# Tuning a nanobody against a bacterial DUF2325 protein

The target is a bacterial DUF2325 domain-containing protein, possibly just one domain of it. The nanobody's site spans an arginine-rich helix, the following loop and a neighbouring strand.

Target sequence: MCAALIGGMSRLKREYAEAAKALGVTLKVFDGNESYIADRIGQTECLILFTGKLSHKARSEAMRHAVRNGIPVRQCHSSGISSLRQCLNDITNNR

Starting nanobody: QVQLQESGGGLVQAGGSLRLSCAASGFTFSLFFMGWYRQAPGKEREFVAAILDTGEPVYADSVKGRFTISRDNAKNTVYLQMNSLKPEDTAVYYCAAHDVSETSSDIYWGQGTQVTVSS

Backbone model:
């Protein structure tokens, strides 16, 4: 499974990707400050948004990308590794 | 259970107008993106318009200025006003509901309504 995480803490990007890989998820990680984030997301099967650190503009860009491409979105207010692990467990266990 | 029912399709001449409706039940309407997608025979489904949970509309470039999406939360209904219709707008139009809550990421689809635009 390939997913994108947007709005996480920049210092945790490696840890996010490692936690996702342990659950069988290839995770592209964005902190939400990237220019042209919709183009950078590319081909993903799910978006995960950490909304607590995410600007309104970045959230809207990600959401527009999701609707334009029919991509499921999961929002989380917490941005820690345990929060990501829980979100990914819920997504993958529903499969 | 989430249910979506489209209505308002039909046959119309080029330059004409139609208004599609999508009545929704089985969820908290304000927690979903509502959108319209279309599929012509032999083509892939394509995005038409959506209204985000914030009320922000999003349009495909091919329909900007001609189509308007709106929602009525009291009636759990999303509308697509289609003006200045062209033969290339002919397709089955599907309503979709995108669950963006913190507990789900599912997308639900209606059965579709046919729109045919003759020249």
């Amino acid at each position: 499974m390939c997913a994108a995480l947007i709005g996480g803490m920049s210092r945790l990007k490696r840890e996010y990707a490692e936690a996702a890989k342990a659950l069988g998820v290839t995770l592209k990680v964005f902190d939400g400050n990237e220019s042209y984030i919709a183009d950078r997301i590319g081909q993903t099967e799910c978006l995960i948004l950490f909304t607590g650190k995410l600007s309104h503009k970045a959230r809207s860009e990600a959401m527009r990308h999701a609707v334009r491409n029919g991509i499921p979105v999961r929002q989380c207010h917490s941005s820690g590794i345990s929060s990501l692990r829980q979100c990914l467990n819920d997504i993958t266990n529903n499969r | 259970q989430v249910q979506l029912q489209e209505s308002g399709g039909g046959l119309v001449q080029a330059g004409g107008s139609l208004r599609l409706s999508c009545a929704a039940s089985g969820f908290t309407f304000s927690l979903f993106f509502m959108g319209w997608y279309r599929q012509a025979p032999g083509k892939e489904r394509e995005f038409v318009a959506a209204i985000l949970d914030t009320g922000e509309p999003v349009y495909a470039d091919s329909v900007k200025g001609r189509f308007t999406i709106s929602r009525d939360n009291a009636k759990n209904t999303v509308y697509l006003q289609m003006n200045s219709l062209k033969p290339e707008d002919t397709a089955v139009y599907y309503c979709a509901a995108h669950d963006v809550s913190e507990t789900s990421s599912d997308i639900y689809w209606g059965q579709g309504t046919q729109v045919t635009v003759s020249s």

Numbering is sequential along each chain, without an antibody scheme. All structures and binding outcomes here are computational predictions, not measurements.

Initially, the nanobody's CDR1, CDR2 and framework surround target Met63 and Val67 on the helix and reach the flanking Arg59, Arg64 and Arg68. CDR3 follows the target from Gly70 to His77. Each round mutates the working design, the best sequence so far.

## Round 1: His98 to Phe

His98 in CDR3 rests against target Gly70. Replacing it with Phe is expected to enhance affinity, and the mutation is kept. The new ring touches target Val67 as well as Gly70, probably giving this nonpolar patch a better cover than polar histidine does.

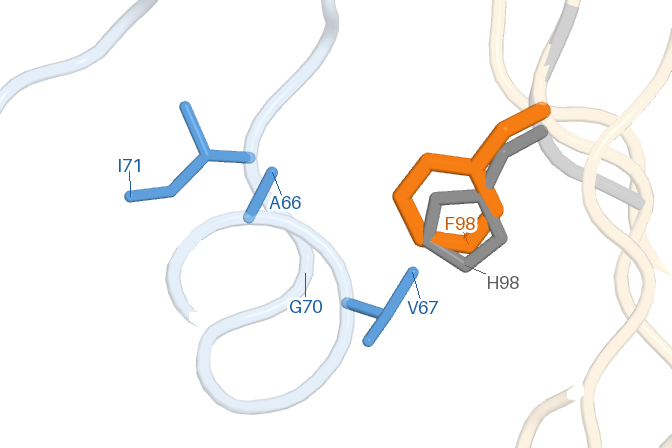
His98 (gray, old) to Phe (orange, new), with target Ala66, Val67, Gly70 and Ile71 in blue. These views use one predicted model apiece and draw its polar contacts as dashes; the discussion ignores those that don't recur across predictions.

## Round 2: Tyr59 to Asp

The backbone of CDR2's Tyr59 hydrogen-bonds to target Arg68. With Asp here, the predicted effect is neutral, so Tyr stays. Asp only grazes Arg68, while binder Glu56 gains a hydrogen bond to target Ser60. The tyrosine ring seems to contribute little.

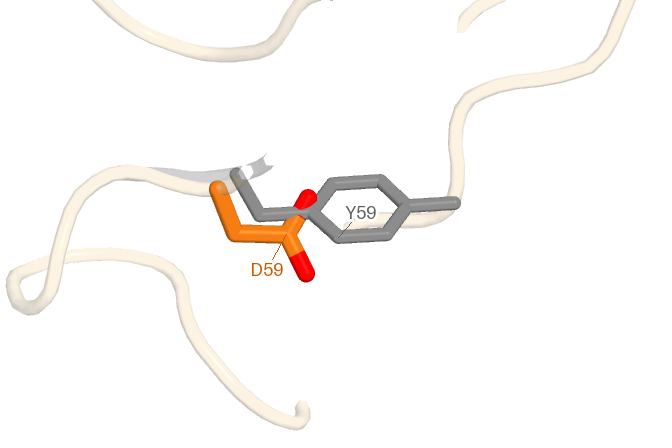
Tyr59 to Asp, with no target residue near enough to draw.

## Round 3: Val100 to Ile and Ser105 to Asp

In CDR3, Val100 contacts target Val73 and makes a backbone hydrogen bond to Gln75, while Ser105 lies against target Val73 and Arg74. The double mutant scores far below the working design and is discarded. It cannot be placed reliably on the target, so contacts offer no explanation, and this round alone cannot assign blame.

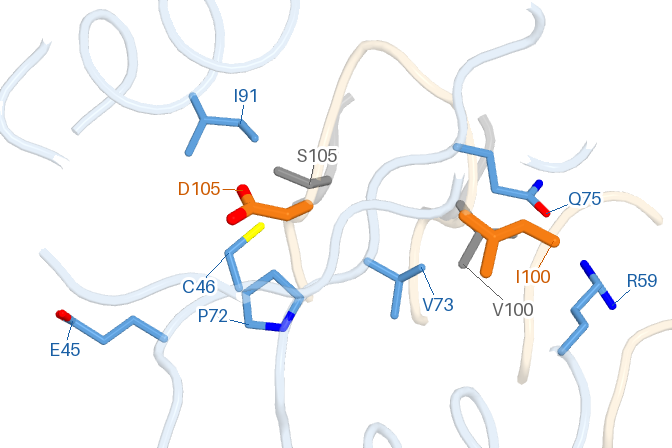
Val100 to Ile and Ser105 to Asp, overlaid on the earlier pose near target Glu45, Arg59, Val73 and Gln75.

## Round 4: Met34 to Ile and Val100 to Ile

Met34 in CDR1 has no stable target contact, and Val100 meets target Val73 and Gln75. Together, the mutations outperform the working design in silico, and both carry forward.

Ile34 also lacks steady contact, while Ile100 keeps valine's interactions and adds target Met63. Its extra carbon may improve hydrophobic packing, though neither mutation is tested alone. Ile100's presence here makes Asp105 the likelier culprit in round 3.

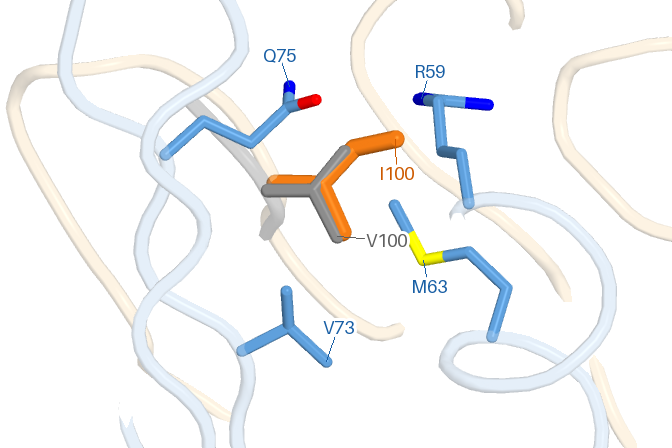
Val100 to Ile, with target Arg59, Met63, Val73 and Gln75.

## Round 5: Phe33 to Pro

Phe33 in CDR1 leans on target Met63 and Val67. The Pro variant is predicted to bind more tightly and becomes the working design. Pro33 touches only Met63, and binder Ile100 loses its own contact with that residue. These losses do not explain the gain, but proline's constrained backbone may favor a useful loop shape.

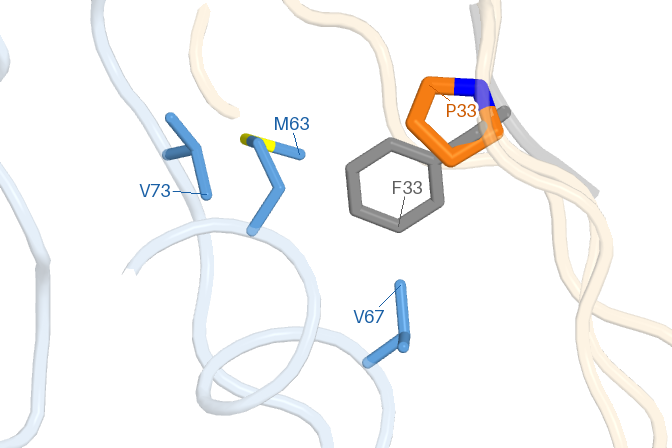
Phe33 to Pro, with target Met63, Val67 and Val73.

## Round 6: Ile100 to Gln

Binder Ile100 now sits against target Val73 and Gln75, with its backbone bonded to the latter. Gln is expected to reduce affinity, so Ile remains.

Gln100 keeps the backbone bond and Val73 contact, reaches target Met63 and hydrogen-bonds to Arg59. Binder Ser101 also gains a backbone bond with Gln75. Stripping water from an amide among hydrophobic neighbours may cost more than these bonds repay.

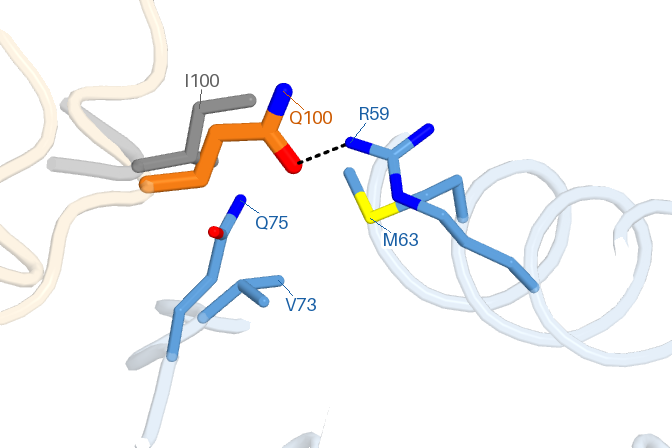
Ile100 to Gln, with target Arg59, Met63, Val73 and Gln75.

## Round 7: Ser104 to Tyr

Ser104 in CDR3 just brushes target Val73 and Arg74. Tyr underperforms in silico and is dropped. Its contacts are equally faint, although binder Ile107 picks up target Ile71. The cause is unclear; perhaps the loop must accommodate a large ring that finds nowhere to nestle.

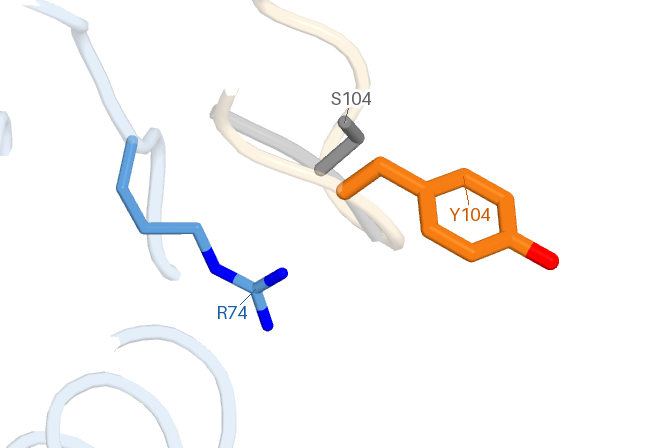
Ser104 to Tyr, beside target Arg74.

## Round 8: Ser101 to Tyr

CDR3's Ser101 makes only glancing contact with target Arg74 and Gln75. The predicted effect of Tyr is negative, and Ser is retained.

The ring settles against Gln75, and binder Thr103 gains a backbone bond to Arg74. However, binder Ile100 loses its backbone bond to Gln75, and Glu102 loses its packing against target Gln75 and His77. The added bulk appears to disturb the loop's fit along the strand.

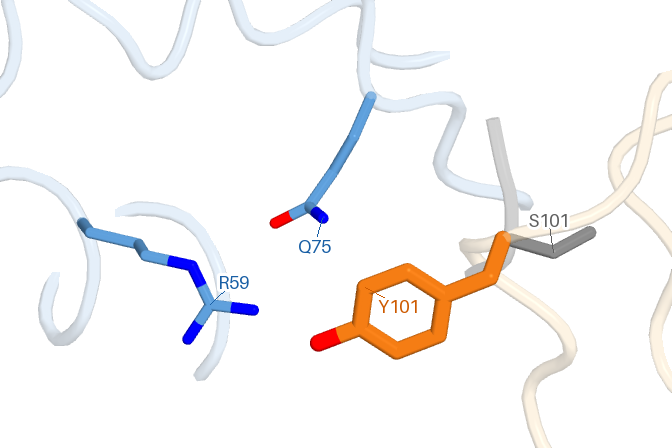
Ser101 to Tyr, with target Arg59 and Gln75.

## Round 9: Tyr59 to Ser

Binder Tyr59 still holds target Arg68 through its backbone. Ser scores about level with the working design and is not adopted. The hydrogen bond survives, consistent with an interaction that needs no particular side chain.

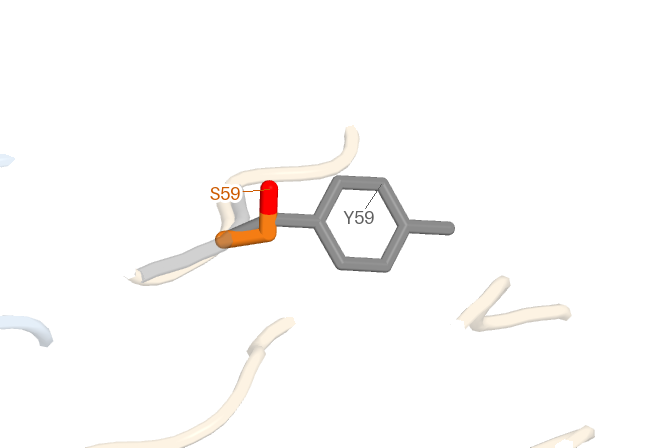
Tyr59 to Ser, with no target residue within drawing range.

## Round 10: Ala50 to Met and Ser105 to Phe

Ala50 in CDR2 touches target Val67, and Ser105 in CDR3 touches target Val73 and Arg74. This variant is predicted to bind far more weakly and is set aside. No reliable binding arrangement emerges. Both mutations enlarge small interface residues, so crowding is plausible at either position or both.

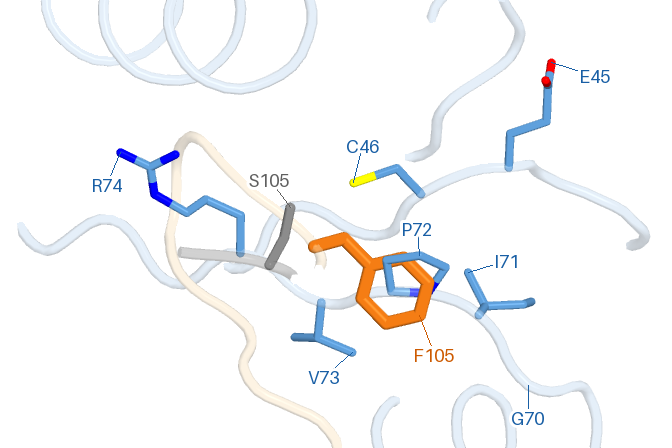
Ser105 to Phe, overlaid on the earlier pose near target Pro72, Val73 and Arg74.

## Round 11: Ser105 to Pro

Binder Ser105, against target Val73 and Arg74, now changes alone. Pro scores below the working design, which stands. It contacts only Arg74, and binder Ile100 loses its backbone bond to target Gln75. Proline's rigidity may pull CDR3 out of line with the strand.

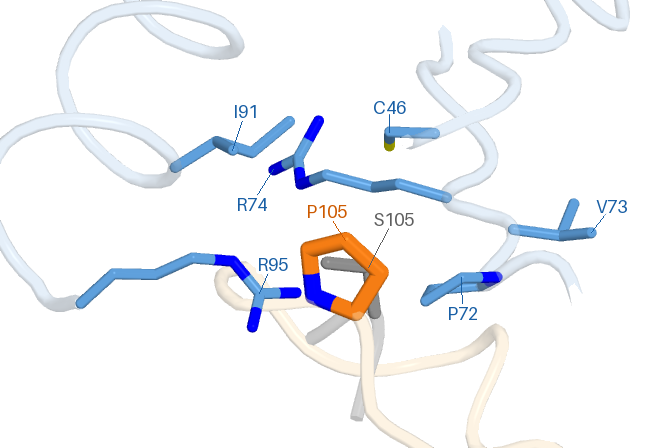
Ser105 to Pro, with target Pro72, Val73, Arg74 and Ile91.

## Round 12: Glu56 to Met

Glu56 in CDR2 forms a salt bridge with target Arg64. Met is expected to reduce affinity and is rejected. The bridge disappears, and Met merely skims target Ser60 and Arg64. The penalty may come from leaving a greasy side chain poorly buried in polar surroundings.

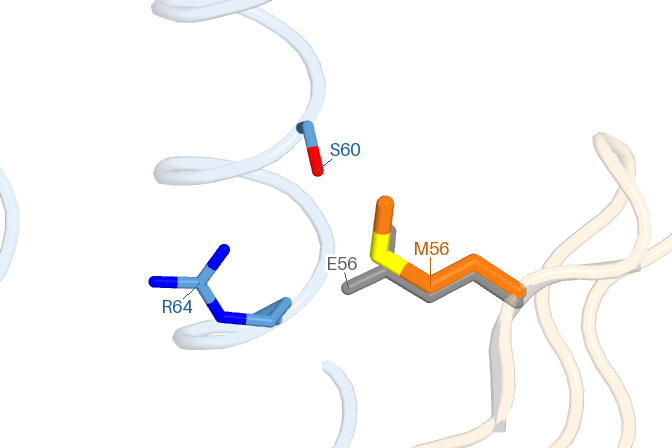
Glu56 to Met, with target Ser60 and Arg64.

## Round 13: Val58 to Glu

Val58 in CDR2 nestles against target Arg64 and Arg68. The Glu variant underperforms in silico, so Val stays.

Glu keeps both contacts and forms salt bridges with both arginines. Binder Leu52 and Pro57 also gain interactions with Arg64, and Glu56 with target Ser60. These additions do not account for the result. Possibly the position is sheltered by the arginines' hydrocarbon stems, making a charge costly to bury.

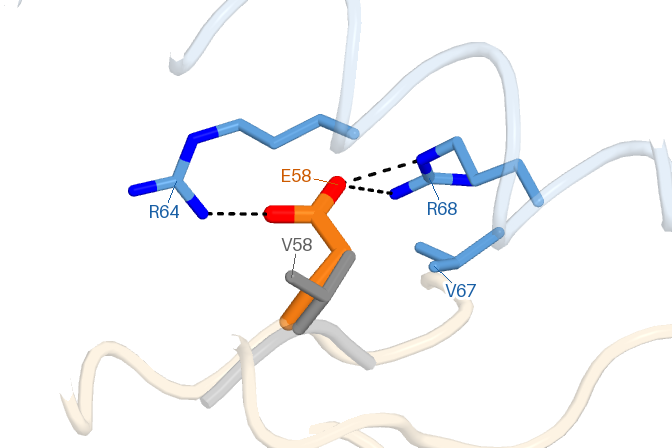
Val58 to Glu, with target Arg64, Val67 and Arg68.

## Round 14: Glu56 to Asn

Binder Glu56, paired with target Arg64, becomes a shorter, uncharged amide. Predicted affinity is essentially unchanged, and Glu remains. Asn makes no lasting target contact, so the salt bridge looks dispensable. Methionine's penalty therefore probably reflects its hydrophobic character more than the missing charge.

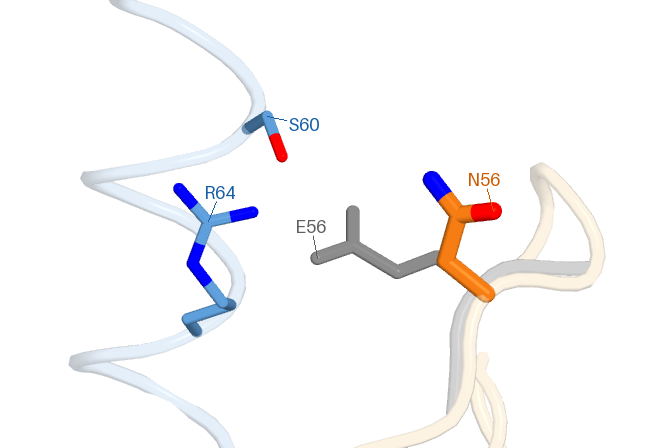
Glu56 to Asn, with target Ser60 and Arg64.

## Round 15: Thr54 to Pro and Ser104 to Gln

Thr54 in CDR2 grazes target Arg59, as CDR3's Ser104 does target Val73 and Arg74. The predicted effect is strongly negative, and neither mutation is kept.

Pro54 has no steady contact, while Gln104 brushes target Val73, Arg74 and Asn94. Binder Leu52 and Glu56 gain contacts with target Arg64 and Ser60 respectively, but binder Asp53 loses its salt bridge to Arg59. Proline may reshape CDR2 and break that pair, though Gln104 could share the blame.

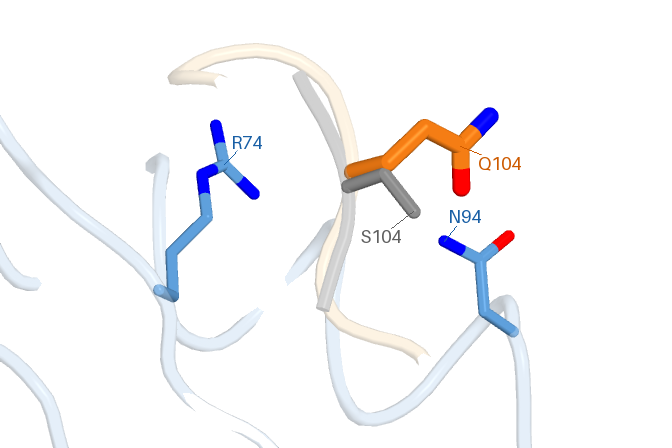
Ser104 to Gln, with target Arg74 and Asn94.

## Round 16: Asp53 to Ile

Asp53 is CDR2's salt-bridge partner for target Arg59. With Ile, the nanobody is predicted to bind more weakly, so Asp is retained. Ile finds no stable partner. Binder Ile100 regains target Met63 and Ser101 bonds to the backbone of target Gln75, but these gains apparently cannot replace the charge pair.

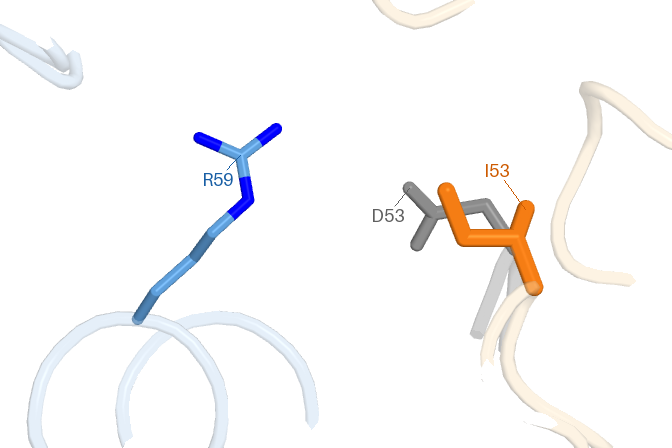
Asp53 to Ile, with target Arg59.

## Round 17: Ser105 to Arg

Binder Ser105, lying on target Val73 and Arg74, becomes long and positively charged. The variant scores below the working design and is dropped. Arg loses Val73, keeps Arg74 and reaches target Ile91, touching it and hydrogen-bonding to its backbone. Extra bulk and a like charge beside Arg74 may outweigh that reach.

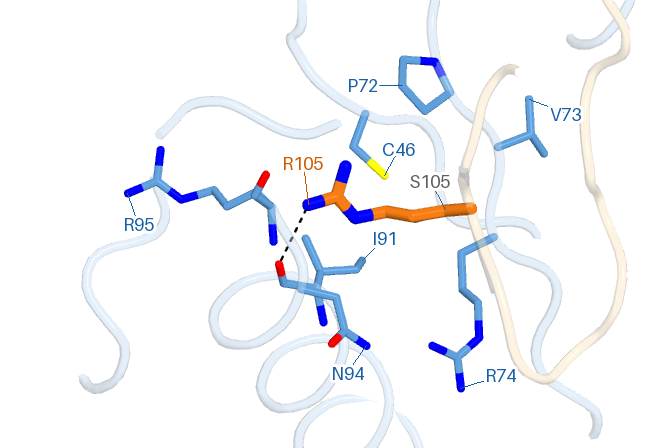
Ser105 to Arg, with target Val73, Arg74, Ile91 and Arg95.

## The resulting design

The best design carries Phe33 to Pro, Met34 to Ile, His98 to Phe and Val100 to Ile. It scores far above the starting nanobody, with a confidently predicted interface.

Final sequence: QVQLQESGGGLVQAGGSLRLSCAASGFTFSLFPIGWYRQAPGKEREFVAAILDTGEPVYADSVKGRFTISRDNAKNTVYLQMNSLKPEDTAVYYCAAFDISETSSDIYWGQGTQVTVSS

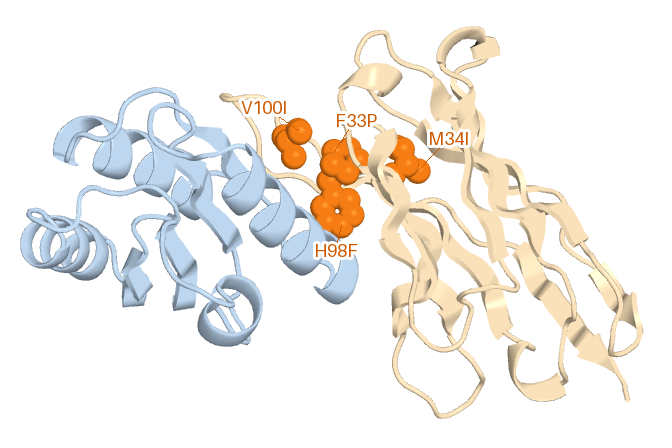
The final complex, with the target pale blue, the nanobody pale orange and mutated side chains as orange spheres.

## What this target wants from a binder

The predictions favor a hydrophobic cover over target Met63 and Val67, supplied by binder Pro33, Phe47, Ala50, Leu52 and Phe98, with Tyr37 hydrogen-bonding to Val67's backbone. Facing the target's arginines, they favor an acid at binder position 53, a polar residue at 56 and nonpolar Val over Glu at 58. Binder position 59 tolerates different side chains.

Along the target strand, the models prefer an aliphatic residue at binder position 100 and small serines at 101, 104 and 105. Backbone hydrogen bonds from binder Ile100 to target Gln75, and from binder Glu102 to target Arg74, help seat CDR3.

The predictions argue against bulk at those serines, proline at 105, and hydrophobic replacements at 53 or 56. They also caution against trusting added polar bonds: Gln100 and Glu58 both make new ones, yet both lower predicted affinity.